# A nanobody against a DUF3710 domain-containing protein

Target, a DUF3710 domain-containing protein: MLAYGNSKSAPIDRVSAGPFDSSEVIEIKPLVDFGALQIPIREDVTLKLEVEEASSRIVALTVEHQGSSLQLQAFSAPGSEGIWHEIRAALEHSIQSQNGKTETVIGPLGPELNAQIPTRDGGFRLAKFIGVDGPKWFLRGVISGLALADTLAMTYMIDIFRSVVVMRGPSPMPPKELLQLVAPAAAKKALS

Starting nanobody binder, numbered sequentially: QVQLQESGGGLVQAGGSLRLSCAASGRNFILVIMGWFRKAPGKEREFVAAITLADGIEYYADSVKGRFAFSRDNAKNTVYLQMNSLKPEDTAVYYCVALPGIPGSKGQLEYNYYWGQGTQVTVSS

A model of the two together, with the target as the first chain:
Amino acid sequence: MLAYGNSKSAPIDRVSAGPFDSSEVIEIKPLVDFGALQIPIREDVTLKLEVEEASSRIVALTVEHQGSSLQLQAFSAPGSEGIWHEIRAALEHSIQSQNGKTETVIGPLGPELNAQIPTRDGGFRLAKFIGVDGPKWFLRGVISGLALADTLAMTYMIDIFRSVVVMRGPSPMPPKELLQLVAPAAAKKALS
Amino acid sequence: QVQLQESGGGLVQAGGSLRLSCAASGRNFILVIMGWFRKAPGKEREFVAAITLADGIEYYADSVKGRFAFSRDNAKNTVYLQMNSLKPEDTAVYYCVALPGIPGSKGQLEYNYYWGQGTQVTVSS
């Protein structure tokens, strides 16, 4: 019988195997610092910052690997509660209200949402939503592409998701607020 | 678009020193991180050291802390890894890695890892 602790949804080994809160990182590791999200150096991936056109704000970090994509966002959450269940229910409602289809399945991180999301061209795009509740944060992943049909590719996307370090910090925040992403700092005048 | 050239490997007796260099070349990029990984026979590639180029923060694997140190020449887009007190366990092919930001189709930077071809370091007992 699995214990239902404080409505957080997370793998039982989250503290040791990730995704991590910055306070839980014991070893100093080479991480690419995108502000709220920090990502280890990895072979053969492309990292893209998604920018909301109207505001010019960075709203997501996308990791691409060999035809698979993982979009990452972190949100503020209460310290003693998780929000994945609530957010997952809202995603189901939103997708179904657009005549899409959803299916909740249990994956390695807990509940996941498989989705067929209508496109403006009358077709559908496929996505898998994953989520983990951590200390005062919630980390969401949206997986698309080859990983939805290939177990090894999916395992690689999950490994990337688990390697994420969330930098929540101590400042109070309203719940469900998107944690800020920034472009990584770079050497001045490296162009040649 | 970005090319990495490592040098400085070779054969050295235990307790000796080597200095690796890695030069980045190409067009229209900025450098975020440079560093090294190594691969020994029968082992997976492992992290050795990295530096964040904007603020100069250095990261080292526990197995090399205190023995390996960075320096850099920003005018040449080159980082150096001074490897002292070398041990037979340090024998491996050392690969330079860099994370440049390169303009994408909308002018936003995209961040892809680039790897050198590797340089052999052999430490004899």

All structures and changes in binding described here are computed predictions, not measurements.

## The target's C-terminal tail and the strand beside CDR3

Binder A54, in CDR2, rests against target A185 and A186. Is binding tighter or looser after A54L?

Much looser, by prediction, so the starting design remains the current lead. The mutant cannot be placed reliably on the target, suggesting that leucine fits this stretch of the tail less readily than alanine.

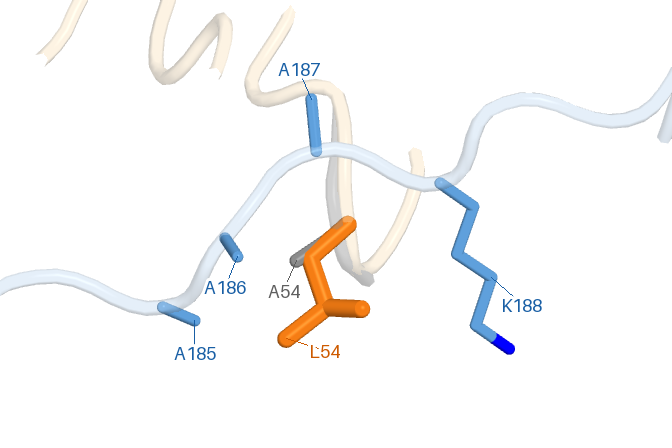
A54L beside target A185 to K188, with the old side chain gray, the new one orange and target residues blue. Only one of the repeated predictions is pictured each time, with dashes for its possible hydrogen bonds; the text counts only contacts that most of the models share.

Binder Q108, in CDR3, only grazes target L49. In which direction does Q108I shift affinity?

Upward; predicted affinity rises, and this mutant becomes the current lead. I108 lies against target K48 and E50, while binder G107 and L109 gain backbone hydrogen bonds with target V51 and L49, respectively. Isoleucine favors an extended backbone, which may help CDR3 pair with the target strand.

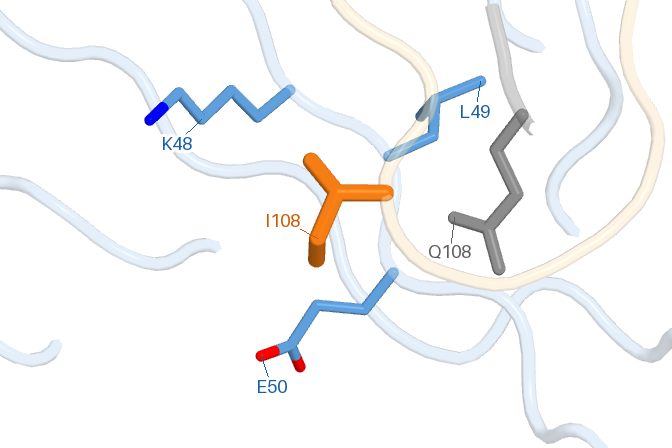
Q108I near target K48, L49 and E50, with the old binder laid onto the new pose.

Binder F29 brushes target L191, binder S105 has no stable partner, and binder G107 shares a backbone hydrogen bond with target V51. Do F29D, S105P and G107T together disrupt association?

Yes, modelled association is severely disrupted, with no dependable pose, and all three are dropped. Proline or threonine might distort CDR3, or aspartate might unsettle CDR1, but their effects cannot be separated.

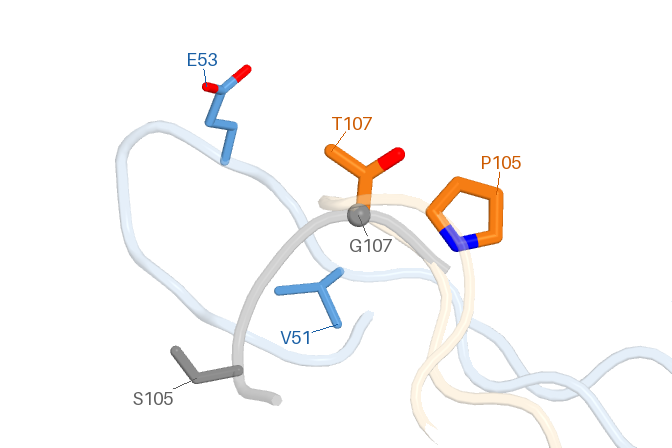
G107T and S105P, shown with target V51 and E53.

Binder A54 touches target A185 and A186, binder K106 skims target E53 and S56, and binder E110 meets target T46 and K48. How do A54F, K106Y and E110T alter recognition?

Predicted recognition worsens, and the current lead stays. F54 keeps alanine's partners and Y106 reaches target V51 and E53, but T110 retains only target K48, and binder Y113 loses target R42. Removing a negative charge beside the lysine may contribute, as may the ring at position 54.

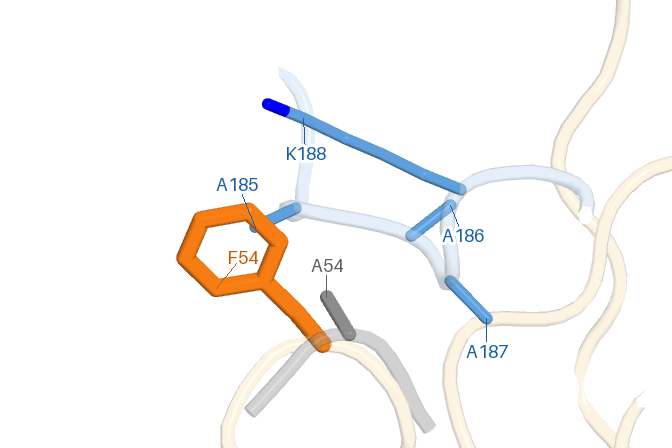
A54F alongside target A185 to K188.

## CDR1, CDR3 and the target's nonpolar surfaces

Binder I30 contacts target A186 and L191, binder L31 bonds to target A187 backbone to backbone, and binder L99 sits against target V32. Do I30L, L31M and L99N bring a gain of affinity?

No, expected affinity falls sharply, and the set is discarded. No reliable complex emerges. Placing polar asparagine against valine is a plausible cause, though the reshaped CDR1 side chains could also matter.

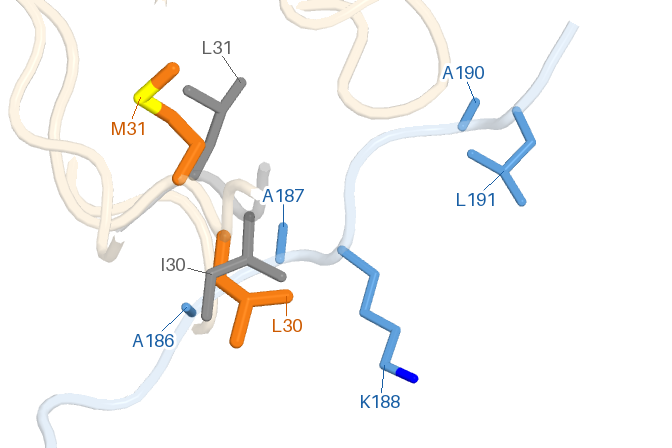
I30L and L31M near target A186, A187, K188, A190 and L191.

Binder S105 makes no lasting contact, while binder E110 lies across target T46 and K48. Does the mutant with S105K and E110Y outperform the current lead?

No, it is predicted to underperform and is set aside. K105 finds no partner, and Y110 keeps both of glutamate's. Binder K106 gains target E53, but binder Y113 loses target V45. Both mutants replacing E110 so far fare worse, hinting that its charge suits target K48, although neither isolates it.

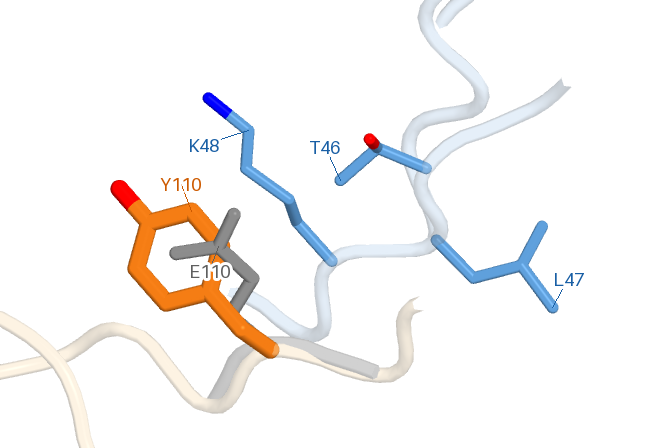
E110Y beside target T46, L47 and K48.

Binder Y111 nestles among target F34, L47, L49 and P184 and pairs with the L47 backbone. Binder F29 only brushes target L191, and binder S105 is free. Is binding tighter or looser after F29Y, S105V and Y111D?

Far looser in the prediction, with no trustworthy pose, so none is kept. Y111D is the likeliest cause because it puts a charge into a nonpolar pocket, but it is not tested alone.

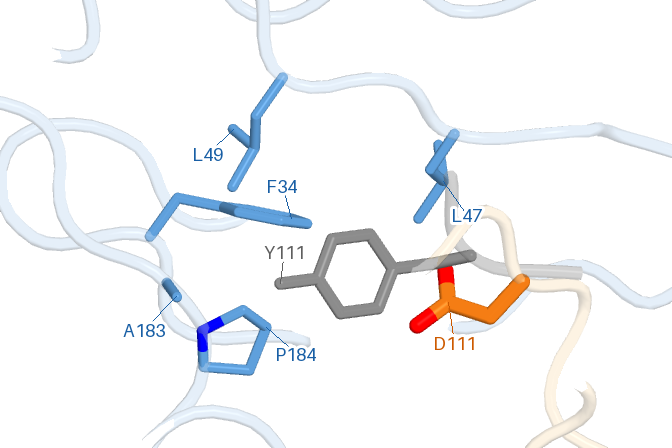
Y111D among target F34, L47, L49, A183 and P184.

## The patch around target V32 and I41

Binder I33 touches target V32 and I41, binder A50 grazes target P30 and I41, and binder L99 meets target V32. Which way do I33W, A50M and L99F move affinity?

Downward; computed affinity drops, leaving the current lead in place. W33 keeps only target I41, M50 presses on target P30 and I41, and F99 spans target V32 and L47. Binder Y113 also gains a hydrogen bond to the target R42 backbone. These contacts do not explain the decline, though three larger side chains may crowd one another.

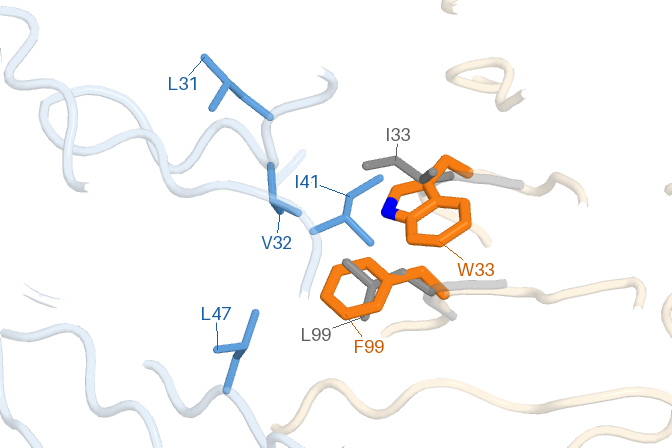
I33W and L99F with target L31, V32, I41 and L47.

Binder L109 pairs with the target L49 backbone and touches target L49 and V51. Binder Y113 lies against target I41, R42, V45 and L47. Do L109Y and Y113F disrupt association?

No, predicted association is promoted, and both substitutions enter the current lead. F113 contacts target V32, I41, V45 and L47, whereas Y109 has no stable contact here and binder I33 loses target I41. Shedding the hydroxyl may let ring 113 settle into this hydrophobic patch, though either substitution could be responsible.

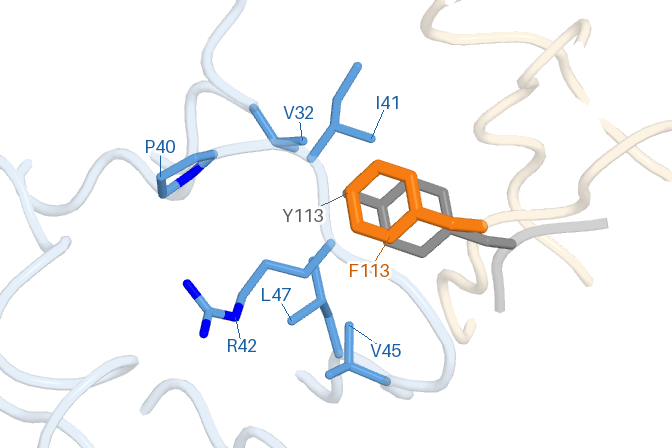
Y113F with target V32, P40, I41, R42, V45 and L47.

Binder N112 rests on target T46 and hydrogen-bonds to it. How does N112R alter recognition?

Modelled recognition is essentially unchanged, and asparagine stays. R112 only skims target V45 and T46, so the lost hydrogen bond appears to contribute little.

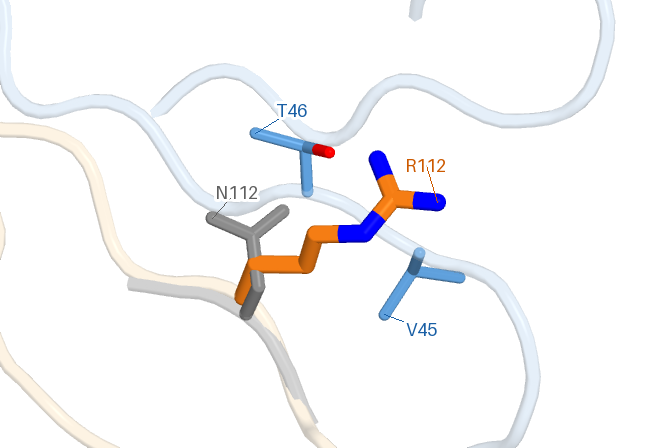
N112R next to target V45 and T46.

Binder R27 and N28 have no regular partners, while binder F113 covers target V32, I41, V45 and L47. Do R27S, N28T and F113V yield a gain of affinity?

No, they reduce predicted affinity and are not retained. V113 reaches only target I41. Valine is probably too short to cover the patch, although indirect effects from CDR1 remain possible.

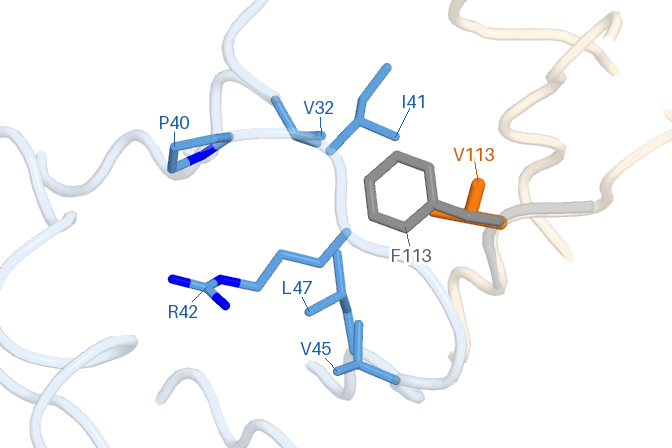
F113V with target V32, P40, I41, R42, V45 and L47.

## CDR2, the target's tail and the CDR3 strand

Binder A54 still sits against target A185 and A186. Does the A54Q mutant outperform the current lead?

No, its computed binding is far weaker, and alanine stays. Q54 touches only target A185, and binder L31 loses its backbone bond with target A187. Glutamine may nudge the tail away from CDR1.

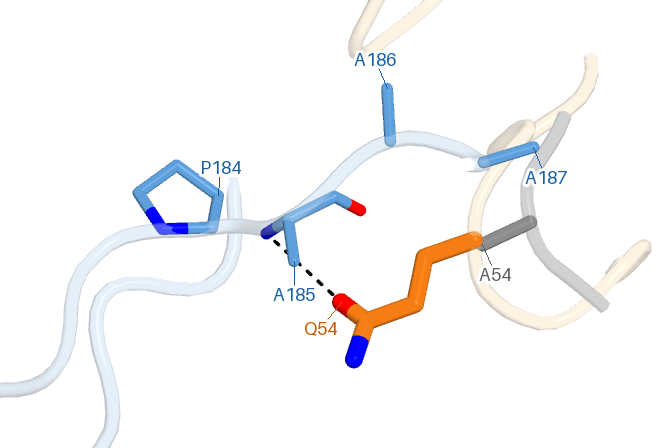
A54Q beside target P184 to A187.

Binder I30 touches target A186, binder A54 meets target A185 and A186, and binder F113 covers target V32, I41, V45 and L47. Is binding tighter or looser after I30R, A54R and F113Y?

Neither, really; predicted binding is about the same, and the current lead is kept. R30 contacts target K188 and hydrogen-bonds to its backbone. R54 touches target A185, A186 and K188 and bonds to the A186 backbone. Y113 lacks the target V32 contact, and binder A50 loses target P30. The new bonds may offset these losses, and size alone evidently does not decide what position 54 accepts.

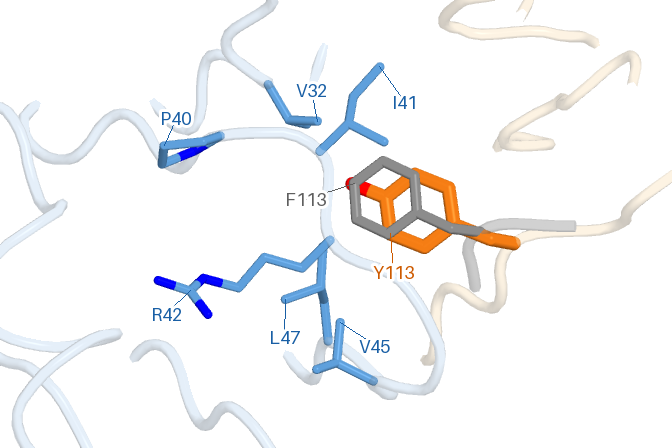
F113Y with target V32, P40, I41, R42, V45 and L47.

In the current lead, binder I57, P103 and G107 all lack persistent target contacts. In which direction do I57R, P103L and G107R shift affinity?

Upward; expected affinity rises, and all three are carried forward. R107 forms a backbone hydrogen bond with target V51 and a salt bridge with target E53, while R57 and L103 remain unengaged. Securing this end of the strand is a plausible explanation, but G107R is not isolated.

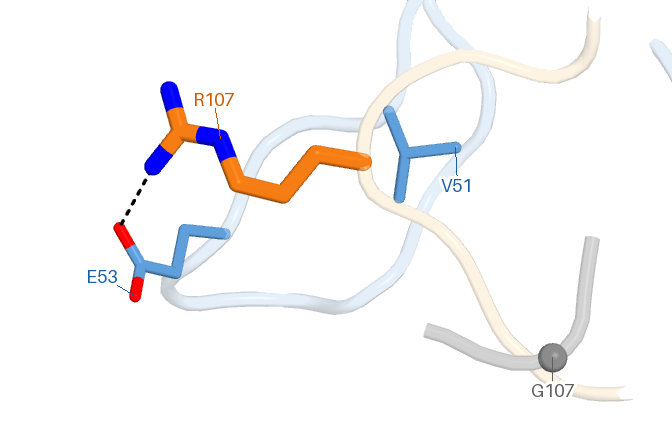
G107R near target V51 and E53, with the old binder laid onto the new pose.

Binder V32 contacts target P184 and A186, binder A54 contacts target A185 and A186, and binder R57 has no stable partner. Do V32I, A54I and R57I disrupt association?

Yes, predicted association suffers greatly, and the mutant is dropped. I32 keeps both partners, but I54 loses target A186. Binder V97 and N112 gain packing against target I41 and T46, respectively, and binder D62 no longer sits near the like-charged target E27. A poor fit of branched isoleucine at position 54 may outweigh those changes, though the other substitutions could contribute.

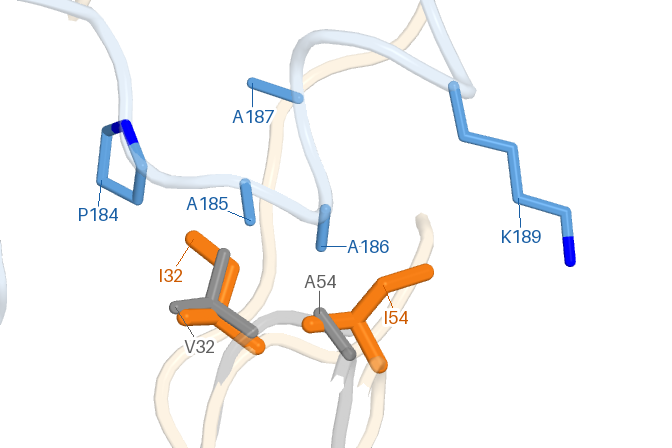
A54I and V32I beside target P184 to A187 and K189.

Binder A54 adjoins target A185 and A186, and binder Y59 lies along target I28, K29 and P30. Binder Y109 now pairs with the target L49 backbone and touches target L49 and V51. How do A54M, Y59D and Y109D alter recognition?

Modelled recognition worsens drastically, with no credible pose, and none is adopted. Trading two packed rings for short, charged side chains probably costs nonpolar contact, and methionine may also disturb the tail.

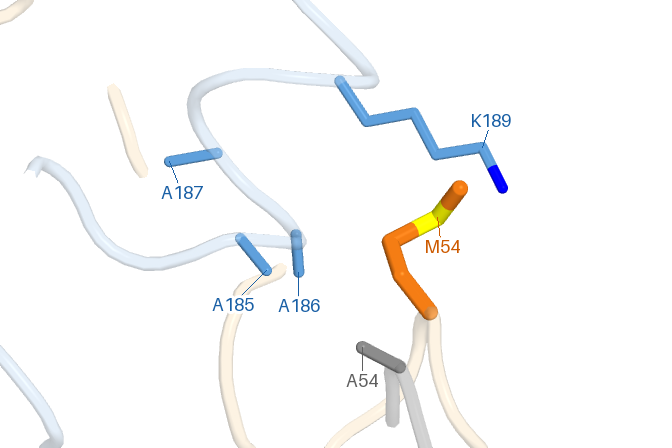
A54M near target A185, A186, A187 and K189.

## The whole interface

The best design carries I57R, P103L, G107R, Q108I, L109Y and Y113F. It is predicted to bind far better than the start, with a confidently modelled interface.

Its sequence: QVQLQESGGGLVQAGGSLRLSCAASGRNFILVIMGWFRKAPGKEREFVAAITLADGREYYADSVKGRFAFSRDNAKNTVYLQMNSLKPEDTAVYYCVALPGILGSKRIYEYNFYWGQGTQVTVSS

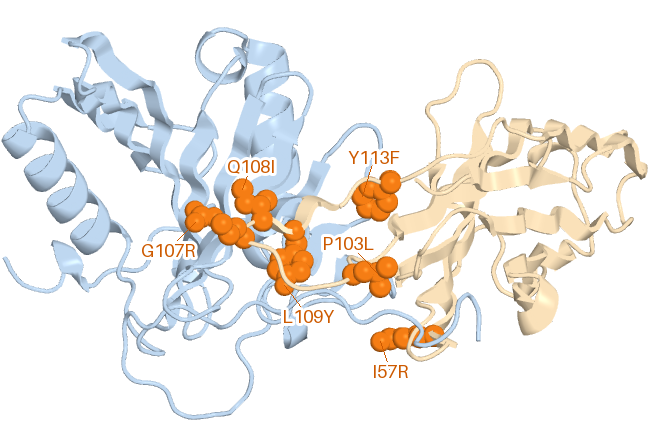
The final complex, with the target pale blue, the binder pale orange and side chains that differ from the start as orange spheres.

The predictions favor an extended CDR3 whose positions 107, 109 and 111 pair with the backbone of target V51, L49 and L47. Isoleucine at binder 108 is the only substitution shown to help on its own. Arginine at 107 and glutamate at 110 appear to complement target E53 and K48, while position 112 tolerates arginine.

They also favor aromatic rings at binder 59, 111 and 113, with phenylalanine at 113 covering target V32, I41, V45 and L47, and medium-sized hydrophobic residues at binder 33 and 99. Mutants putting aspartate or asparagine on these nonpolar surfaces, or enlarging several neighbors at once, fare worse.

Along the target's tail, the predictions favor keeping binder L31's backbone bond to target A187 and alanine at binder 54. Leucine and glutamine there are each strongly unfavorable, and arginine, accompanied by I30R and F113Y, is the only replacement seen without a predicted loss.